User: Which surface does this antibody Fv cover on its target, a heavy-metal-associated domain-containing protein from Thermus?

Target: MNRVLIGIRGEPTPEGMERILKALRDLEGTSQVQATGPAQVLVEYDPQVLTVMDLLRTIREQGFLAGML

Starting Fv: VH: QVQLQQSGPGLVKPSQTLSLTCGISGDSISNRRNEWNWLRQSPSRGLEWLGRTYIKKGPINDYAVSMKSRITINPDTSRNQFSLQLNSVTPEDTAVYYCARWRGRPRGREDTGFDVWGRGTLVTVSS VL: QSVLTQPPSASGTPGQRVTISCSGSSSNIGLDPVNWYQQVPGKPPKLLIYYNNKRPSGVSDRFSGSKSGTSASLAISGLQSEDEADYYCEAGDVNNMAEVFGGGTKLTVL

Folding the sequences together gives this model.
Amino acid sequence: MNRVLIGIRGEPTPEGMERILKALRDLEGTSQVQATGPAQVLVEYDPQVLTVMDLLRTIREQGFLAGML
Amino acid sequence: QVQLQQSGPGLVKPSQTLSLTCGISGDSISNRRNEWNWLRQSPSRGLEWLGRTYIKKGPINDYAVSMKSRITINPDTSRNQFSLQLNSVTPEDTAVYYCARWRGRPRGREDTGFDVWGRGTLVTVSS
Amino acid sequence: QSVLTQPPSASGTPGQRVTISCSGSSSNIGLDPVNWYQQVPGKPPKLLIYYNNKRPSGVSDRFSGSKSGTSASLAISGLQSEDEADYYCEAGDVNNMAEVFGGGTKLTVL
Repeated sequence: MNRVLIGIRGEPTPEGMERILKALRDLEGTSQVQATGPAQVLVEYDPQVLTVMDLLRTIREQGFLAGML
Repeated sequence: QVQLQQSGPGLVKPSQTLSLTCGISGDSISNRRNEWNWLRQSPSRGLEWLGRTYIKKGPINDYAVSMKSRITINPDTSRNQFSLQLNSVTPEDTAVYYCARWRGRPRGREDTGFDVWGRGTLVTVSS
Repeated sequence: QSVLTQPPSASGTPGQRVTISCSGSSSNIGLDPVNWYQQVPGKPPKLLIYYNNKRPSGVSDRFSGSKSGTSASLAISGLQSEDEADYYCEAGDVNNMAEVFGGGTKLTVL
């Protein structure tokens, strides 16, 4: 398992953050997804299943830009 | 079998817009597994990724940082094709231009990379 | 001025093993899988290796890939004359949602 801290560009509303968290939790290969701030998400994932690009694409699909912190 | 057919003019004058089209057969531009890309290749710059489009709820575009001010990629779902427009061209934009499919995996385990390519279109920017 | 660094050329004789290196950074190869492409003159690139070390259907097991840290390597065993081509590495540039390539390596088979 790998862990990454992801910053969301802009400040998402609480509803926006919830969409991001749900989308990431629905991925096969994430084991823990947790908001660690109003624009920060900690993701634990299986690197044999997912890449960091997959995580960022998932957030992008919810309408947000993101990057590693 | 999936094929990409490129079309567009091979000669463009400086300061004008380069415009190319890539037709898709054997797959759908709306296939959520795949992403649709433009790349180019020249002796001086090698192989460069220019941008992509893919469709989820609506079209999503990503562009190379160096190209963002000049580039537009548009999907056309009714014709199953996508286009490249590159504004304000100079002789440094002379290259062979490729369209390519980025094949995703059904369950997100791995991306398969650029697995299908068009034949390439030489575009010369010259007076 | 490619983002990923490859040697511009490599060579070998038939039957030998050749390796081609690809060097990147923590924001690309360090975080994203590496793909490799073979390009015969006059043709578009062809996907050769994906996800660091996996082969598409129809690619010989003489081709193998590996990745360590911010670097990757393509190995070609049992070198044959038809292996003479240009080889490119590619990875995602994670923070820009972009793809970046190596400058290419021209492989000559003597």

Model: It covers mainly a helix with nonpolar Val52, Met53 and Leu56 beside charged Arg57, Arg60 and Glu61, and extends to Pro47 in a loop and Met68 in a strand. Binder residues carry H: or L: for heavy or light chain, target residues have no prefix, and numbering is sequential along each chain. All structures and outcomes here are model predictions, untested by experiment. Each candidate is compared with its parent, the best design so far.

User: What happens with H:D111Y/L:Y51S/L:M97W?

Model: H:Asp111 has no steady contact, L:Tyr51 hydrogen-bonds to the Pro47 backbone, and L:Met97 lies against Met53, Leu56 and Arg57. The combination is predicted to be deleterious. No reliable pose emerges, and the three effects cannot be separated.

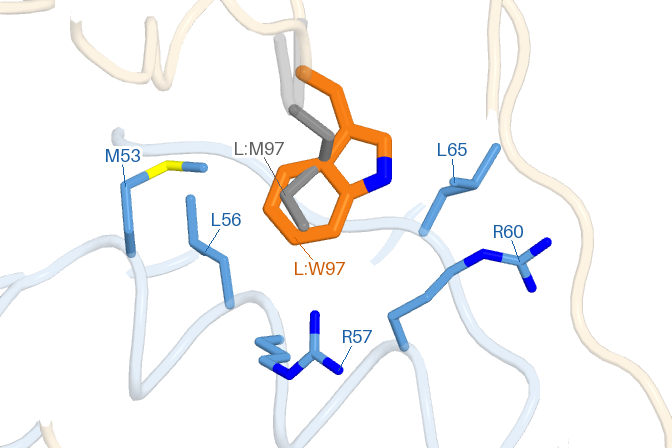
L:M97W is shown with the old side chain gray, the new one orange, and target Met53, Leu56, Arg57, Arg60 and Leu65 blue. These views use one predicted model apiece and draw its polar contacts as dashes; the text counts only contacts that most of the models share.

User: And L:D32N?

Model: L:Asp32 only grazes Thr51 and Met53. Predicted binding is weaker. The negative charge may matter, but there is no dependable pose to show how.

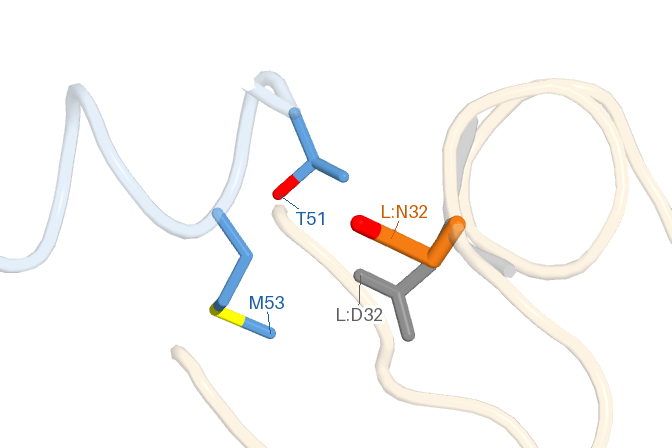
L:D32N appears beside Thr51 and Met53.

User: What about L:D32N/L:Y51H/L:N95L?

Model: Besides L:Asp32, this replaces L:Tyr51 and L:Asn95, which hydrogen-bond to the backbones of Pro47 and Met68, respectively. The set is predicted to diminish binding. Its geometry is uncertain, though lost hydrogen bonds could contribute, and L:D32N is already unfavorable alone.

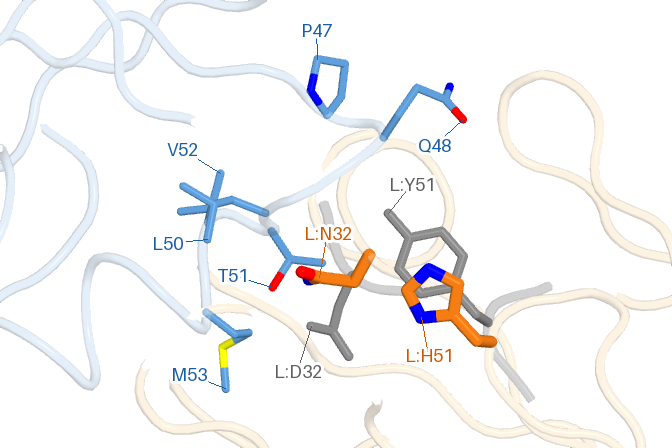
L:Y51H/L:D32N is drawn with Pro47, Gln48, Thr51 and Met53.

User: How does H:R109H/L:A98G fare?

Model: H:Arg109 brushes Gln48 and Val49, and L:Ala98 brushes Met53. This candidate is expected to be a weaker binder, so the starting design remains the parent. It cannot be placed confidently, and such faint contacts do not explain the loss.

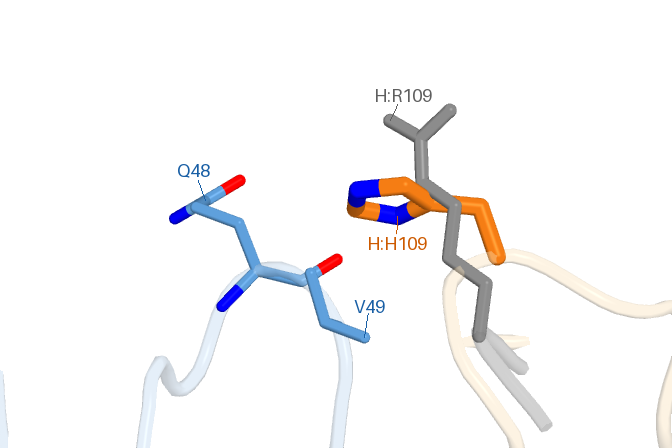
H:R109H is laid onto the parent's pose near Gln48 and Val49.

User: What does H:K56A do?

Model: H:Lys56, in CDR-H2, rests against Glu61 and forms a salt bridge with it. The change is predicted to boost binding greatly, and this candidate becomes the parent. Alanine still touches Glu61, while H:Arg109 gains a salt bridge to Glu28 and L:Glu99 loses one to Arg57. An exposed salt bridge often contributes little, and the shorter side chain may let the Fv settle differently.

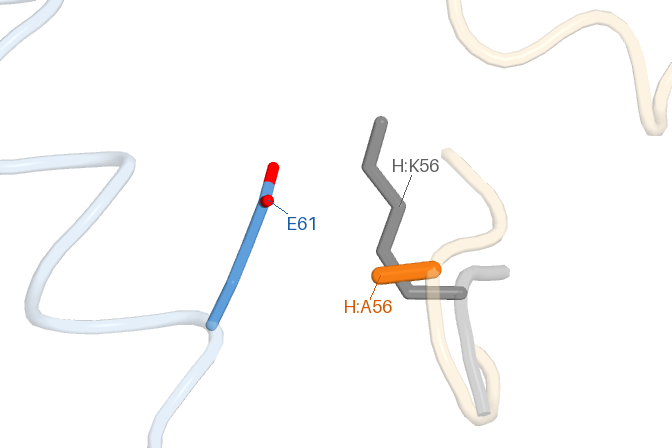
H:K56A is shown next to Glu61.

User: And H:R32Y/H:G108D?

Model: H:Arg32 scarcely reaches Glu61, and H:Gly108 skims Gln48, Val49, Thr51 and Asp54. The pair is predicted to be harmful. The tyrosine stays marginal at Glu61, and the aspartate finds no steady partner. The H:Arg109 bridge to Glu28 disappears, as does a backbone hydrogen bond between H:Asn61 and Arg60. An added acid near Asp54 may displace CDR-H3.

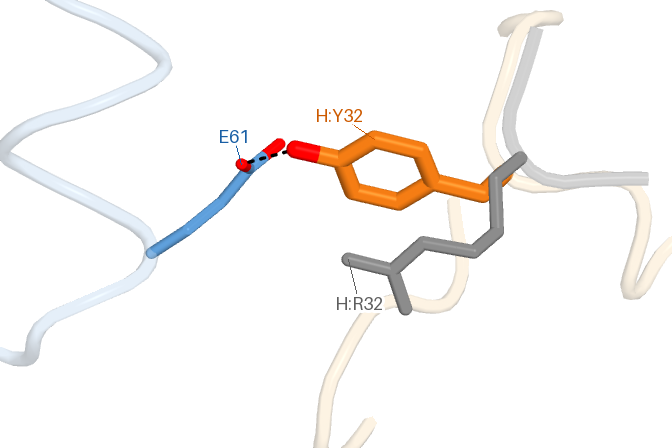
H:R32Y is drawn with Glu61.

User: What about H:G104Y?

Model: H:Gly104, in CDR-H3, makes no lasting target contact. Predicted binding is far weaker, with no trustworthy pose. In this parent, the loop may be unable to accommodate a large ring.

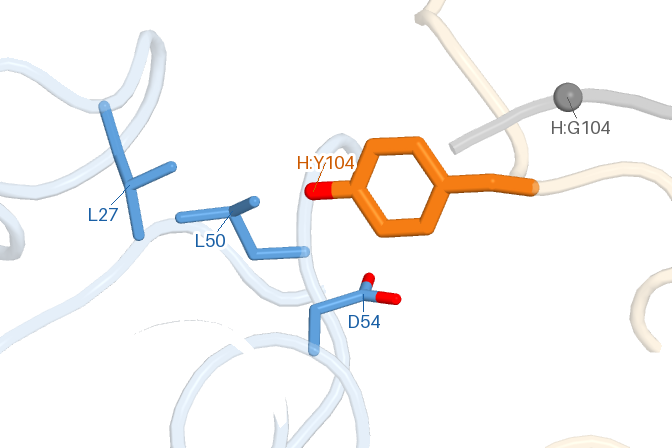
H:G104Y appears with Leu27, Leu50 and Asp54.

User: How about H:Y54K/H:R105Y?

Model: H:Tyr54 lies against Arg57 and Glu61. H:Arg105 pairs with Glu61 but sits near the like charge of Arg57. Together the changes are predicted to be strongly deleterious. H:Lys54 touches Glu61 and forms a salt bridge with it, while H:Tyr105 just grazes Glu28. The new bridge may be poor compensation for losing aromatic packing against Arg57.

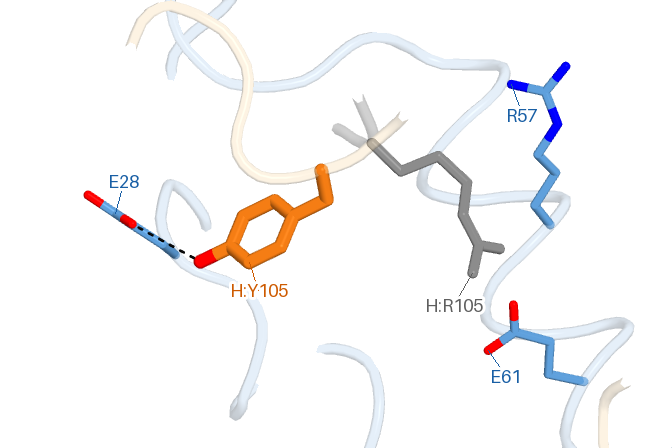
H:R105Y is shown with Glu28, Arg57 and Glu61.

User: What comes of H:R105Y/L:N96D/L:E99W?

Model: H:Arg105 again starts near Arg57 and Glu61. In CDR-L3, L:Asn96 has no steady contact and L:Glu99 hardly meets Met53. This set is predicted to be beneficial, and all three changes carry forward. H:Tyr105 leans on Asp54, L:Trp99 covers Met53, and L:Asp96 remains unengaged. L:Val94 also gains packing and a backbone-to-backbone hydrogen bond with Met68. Burying Met53 and easing repulsion at Arg57 are plausible reasons, though no change is isolated.

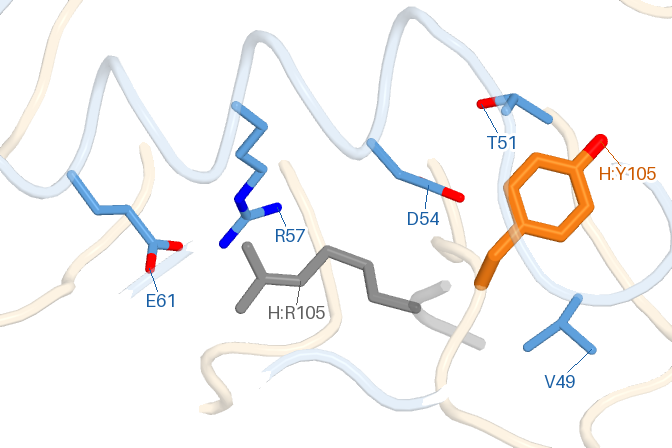
H:R105Y is drawn among Val49, Thr51, Asp54, Arg57 and Glu61.

User: And H:R107F/L:G92Y/L:M97L?

Model: H:Arg107 lightly touches Val49, L:Gly92 skims Met53, and L:Met97 contacts Met53, Leu56, Arg57 and Arg60. The candidate is expected to be a much weaker binder. Two new rings might crowd the interface, but no reliable pose supports that guess.

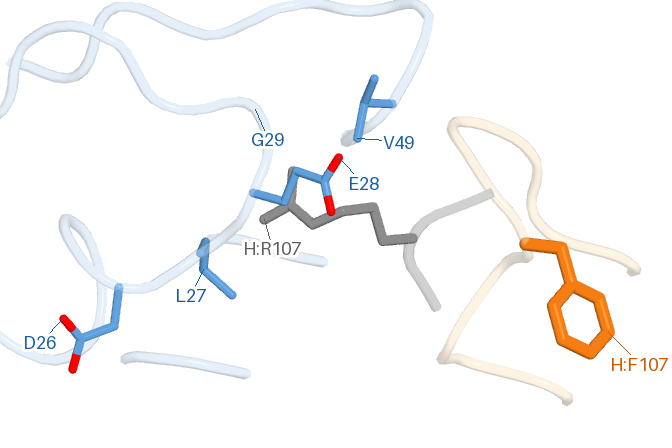
H:R107F is overlaid on the parent's pose near Asp26, Leu27, Glu28 and Val49.

User: What if H:A56K/H:Y105R/L:W99E restores three original residues?

Model: H:Ala56, H:Tyr105 and L:Trp99 rest on Glu61, Asp54 and Met53, respectively. The reversal is predicted to diminish binding sharply. The restored residues form salt bridges, in order, with Glu61, Asp54 and Arg57. However, H:Arg52 now lies near the like charge of Arg57, H:Ile60 leaves Arg60, and backbone hydrogen bonds from H:Arg32 to Arg57 and L:Val94 to Met68 vanish. Close fit seems to matter more here than extra charge pairs.

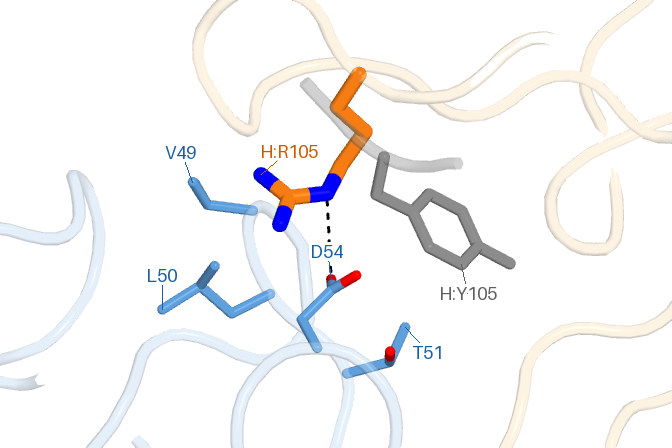
H:Y105R appears beside Val49, Leu50, Thr51 and Asp54.

User: How does H:Y54D/H:I60M/L:W99V do?

Model: H:Tyr54 sits against Arg57, H:Ile60 against Arg60 and Glu61, and L:Trp99 against Met53. Replacing them is predicted to be very harmful. The pose is unresolved, but removing two aromatic rings probably sacrifices useful packing.

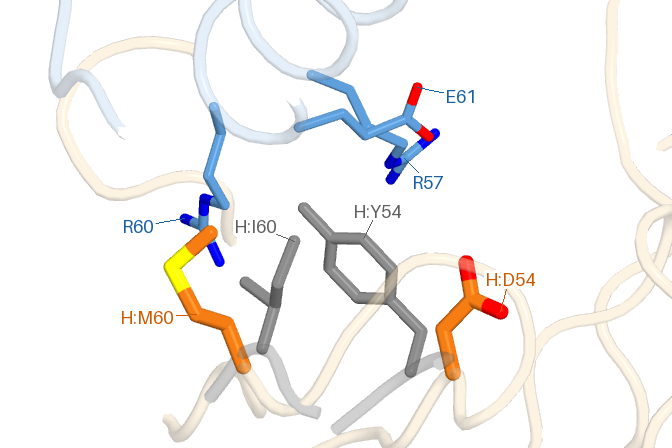
H:I60M/H:Y54D is shown with Arg57, Arg60 and Glu61.

User: What about L:M97D?

Model: L:Met97 spans Met53, Leu56, Arg57 and Arg60. The change is predicted to be neutral, and the parent stays. Aspartate keeps only the Leu56 contact, so either methionine's wider reach adds little or a negative charge near the arginines offsets its loss.

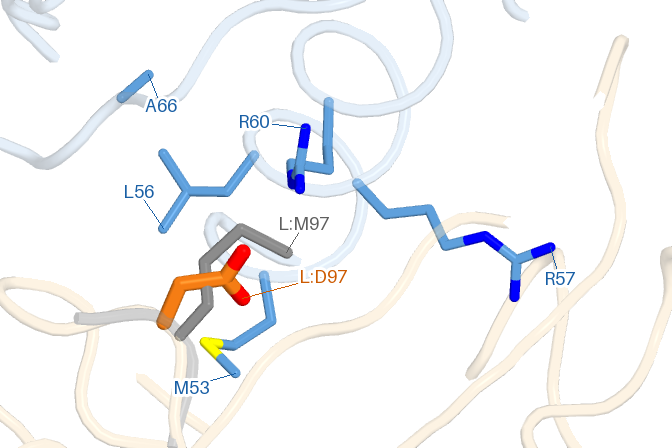
L:M97D is drawn with Met53, Leu56, Arg57, Arg60 and Ala66.

User: And H:Y105S?

Model: H:Tyr105 lies against Asp54. Serine is predicted to be harmless, though it is not carried forward. It makes no steady contact, which suggests the ring is dispensable. The earlier gain may owe more to removing arginine or to the accompanying light-chain changes.

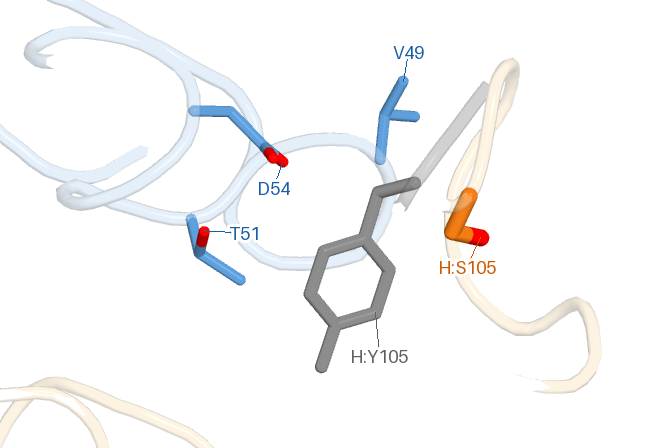
H:Y105S appears near Val49, Thr51 and Asp54.

User: What does L:Y51R/L:M97D give?

Model: L:Tyr51, in CDR-L2, hydrogen-bonds to the Pro47 backbone, and L:Met97 lies along the helix from Met53 to Arg60. Predicted binding is stronger, making this the parent. L:Arg51 has no steady contact, and L:Asp97 touches Leu56. Since L:M97D alone is neutral, L:Y51R appears responsible, at least in this pairing, but the contacts do not reveal why.

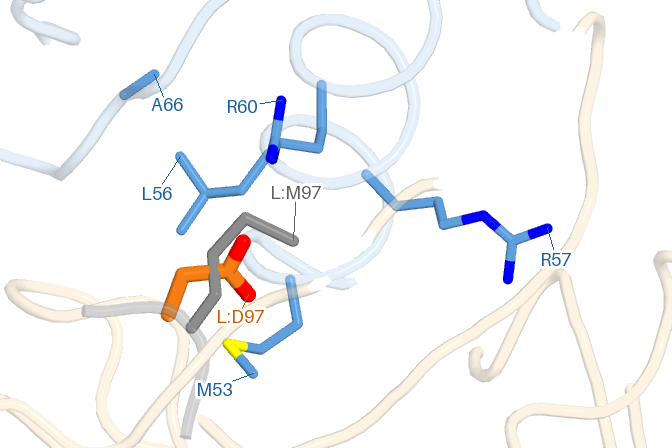
L:M97D is shown against Met53, Leu56, Arg57, Arg60 and Ala66.

User: How about H:G104Y/L:L31S/L:A98V?

Model: H:Gly104 has no steady partner, L:Leu31 rests on Met68, and L:Ala98 grazes Met53. The combination is predicted to be helpful and is kept. H:Tyr104 packs against Asp54 and Arg57 and hydrogen-bonds to Thr58, while L:Ser31 and L:Val98 retain their predecessors' contacts. L:Arg51 gains a hydrogen bond to the Pro47 backbone, although H:Ile60 loses Glu61 and H:Asn61 loses its bond to Arg60. The tyrosine's contacts may contribute, yet the same change alone is strongly unfavorable in an earlier parent. Any benefit presumably depends on the intervening or accompanying changes.

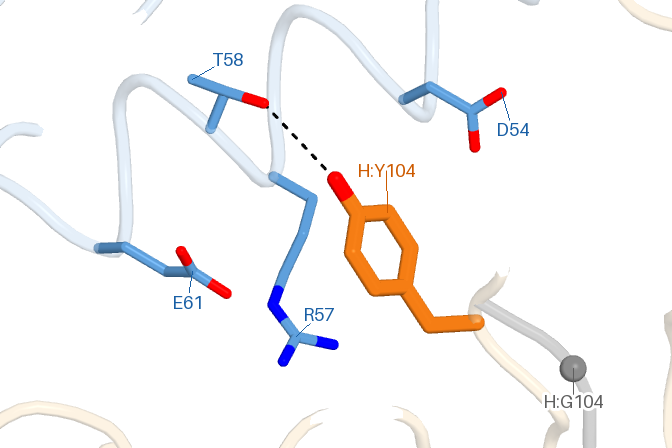
H:G104Y is drawn with Asp54, Arg57, Thr58 and Glu61.

User: Which design is best overall?

Model: That last candidate, which is predicted to bind far more strongly than the start. It carries H:K56A/H:G104Y/H:R105Y and L:L31S/L:Y51R/L:N96D/L:M97D/L:A98V/L:E99W.

Final Fv: VH: QVQLQQSGPGLVKPSQTLSLTCGISGDSISNRRNEWNWLRQSPSRGLEWLGRTYIAKGPINDYAVSMKSRITINPDTSRNQFSLQLNSVTPEDTAVYYCARWRYYPRGREDTGFDVWGRGTLVTVSS VL: QSVLTQPPSASGTPGQRVTISCSGSSSNIGSDPVNWYQQVPGKPPKLLIYRNNKRPSGVSDRFSGSKSGTSASLAISGLQSEDEADYYCEAGDVNDDVWVFGGGTKLTVL

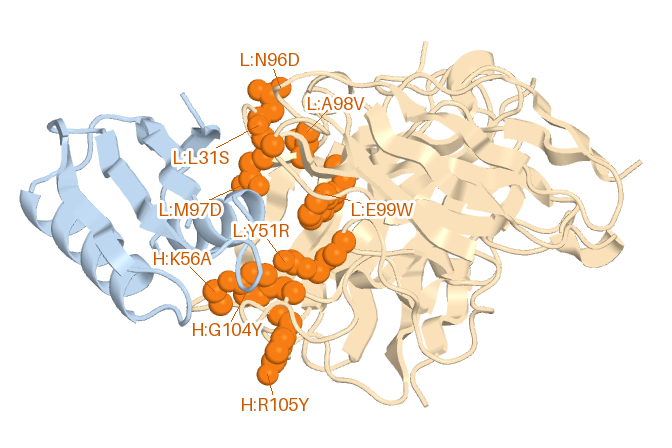
The final complex shows the target in pale blue, the binder in pale orange, and side chains that differ from the start as orange spheres.

User: What does this target want from a binder?

Model: The predictions favor close packing along the charged helix, supported by a few salt bridges. In the confidently modelled final interface, aromatic H:Tyr54 and H:Tyr104 lie against Arg57, nonpolar H:Ile60 meets Arg60, and small H:Ala56 fits beside Glu61. The acids H:Glu35 and H:Asp62 pair with Arg57 and Arg60, and H:Arg107 pairs with Glu28, though no candidate isolates these bridges.

On the nonpolar patch, the predictions favor hydrophobic cover from CDR-L3: L:Trp99 on Met53, and L:Val94 on Val52, Met53 and Met68, with a backbone hydrogen bond to Met68. Arginine is preferred at L:51, near Pro47, while H:105 and L:97 tolerate smaller polar residues.

They disfavor lysine at H:56, asparagine at L:32, and combinations that strip the rings from H:54 or L:99, even when salt bridges appear in exchange. Added bulk in CDR-H3 is favored only in suitable surroundings, so it needs judging afresh in each parent.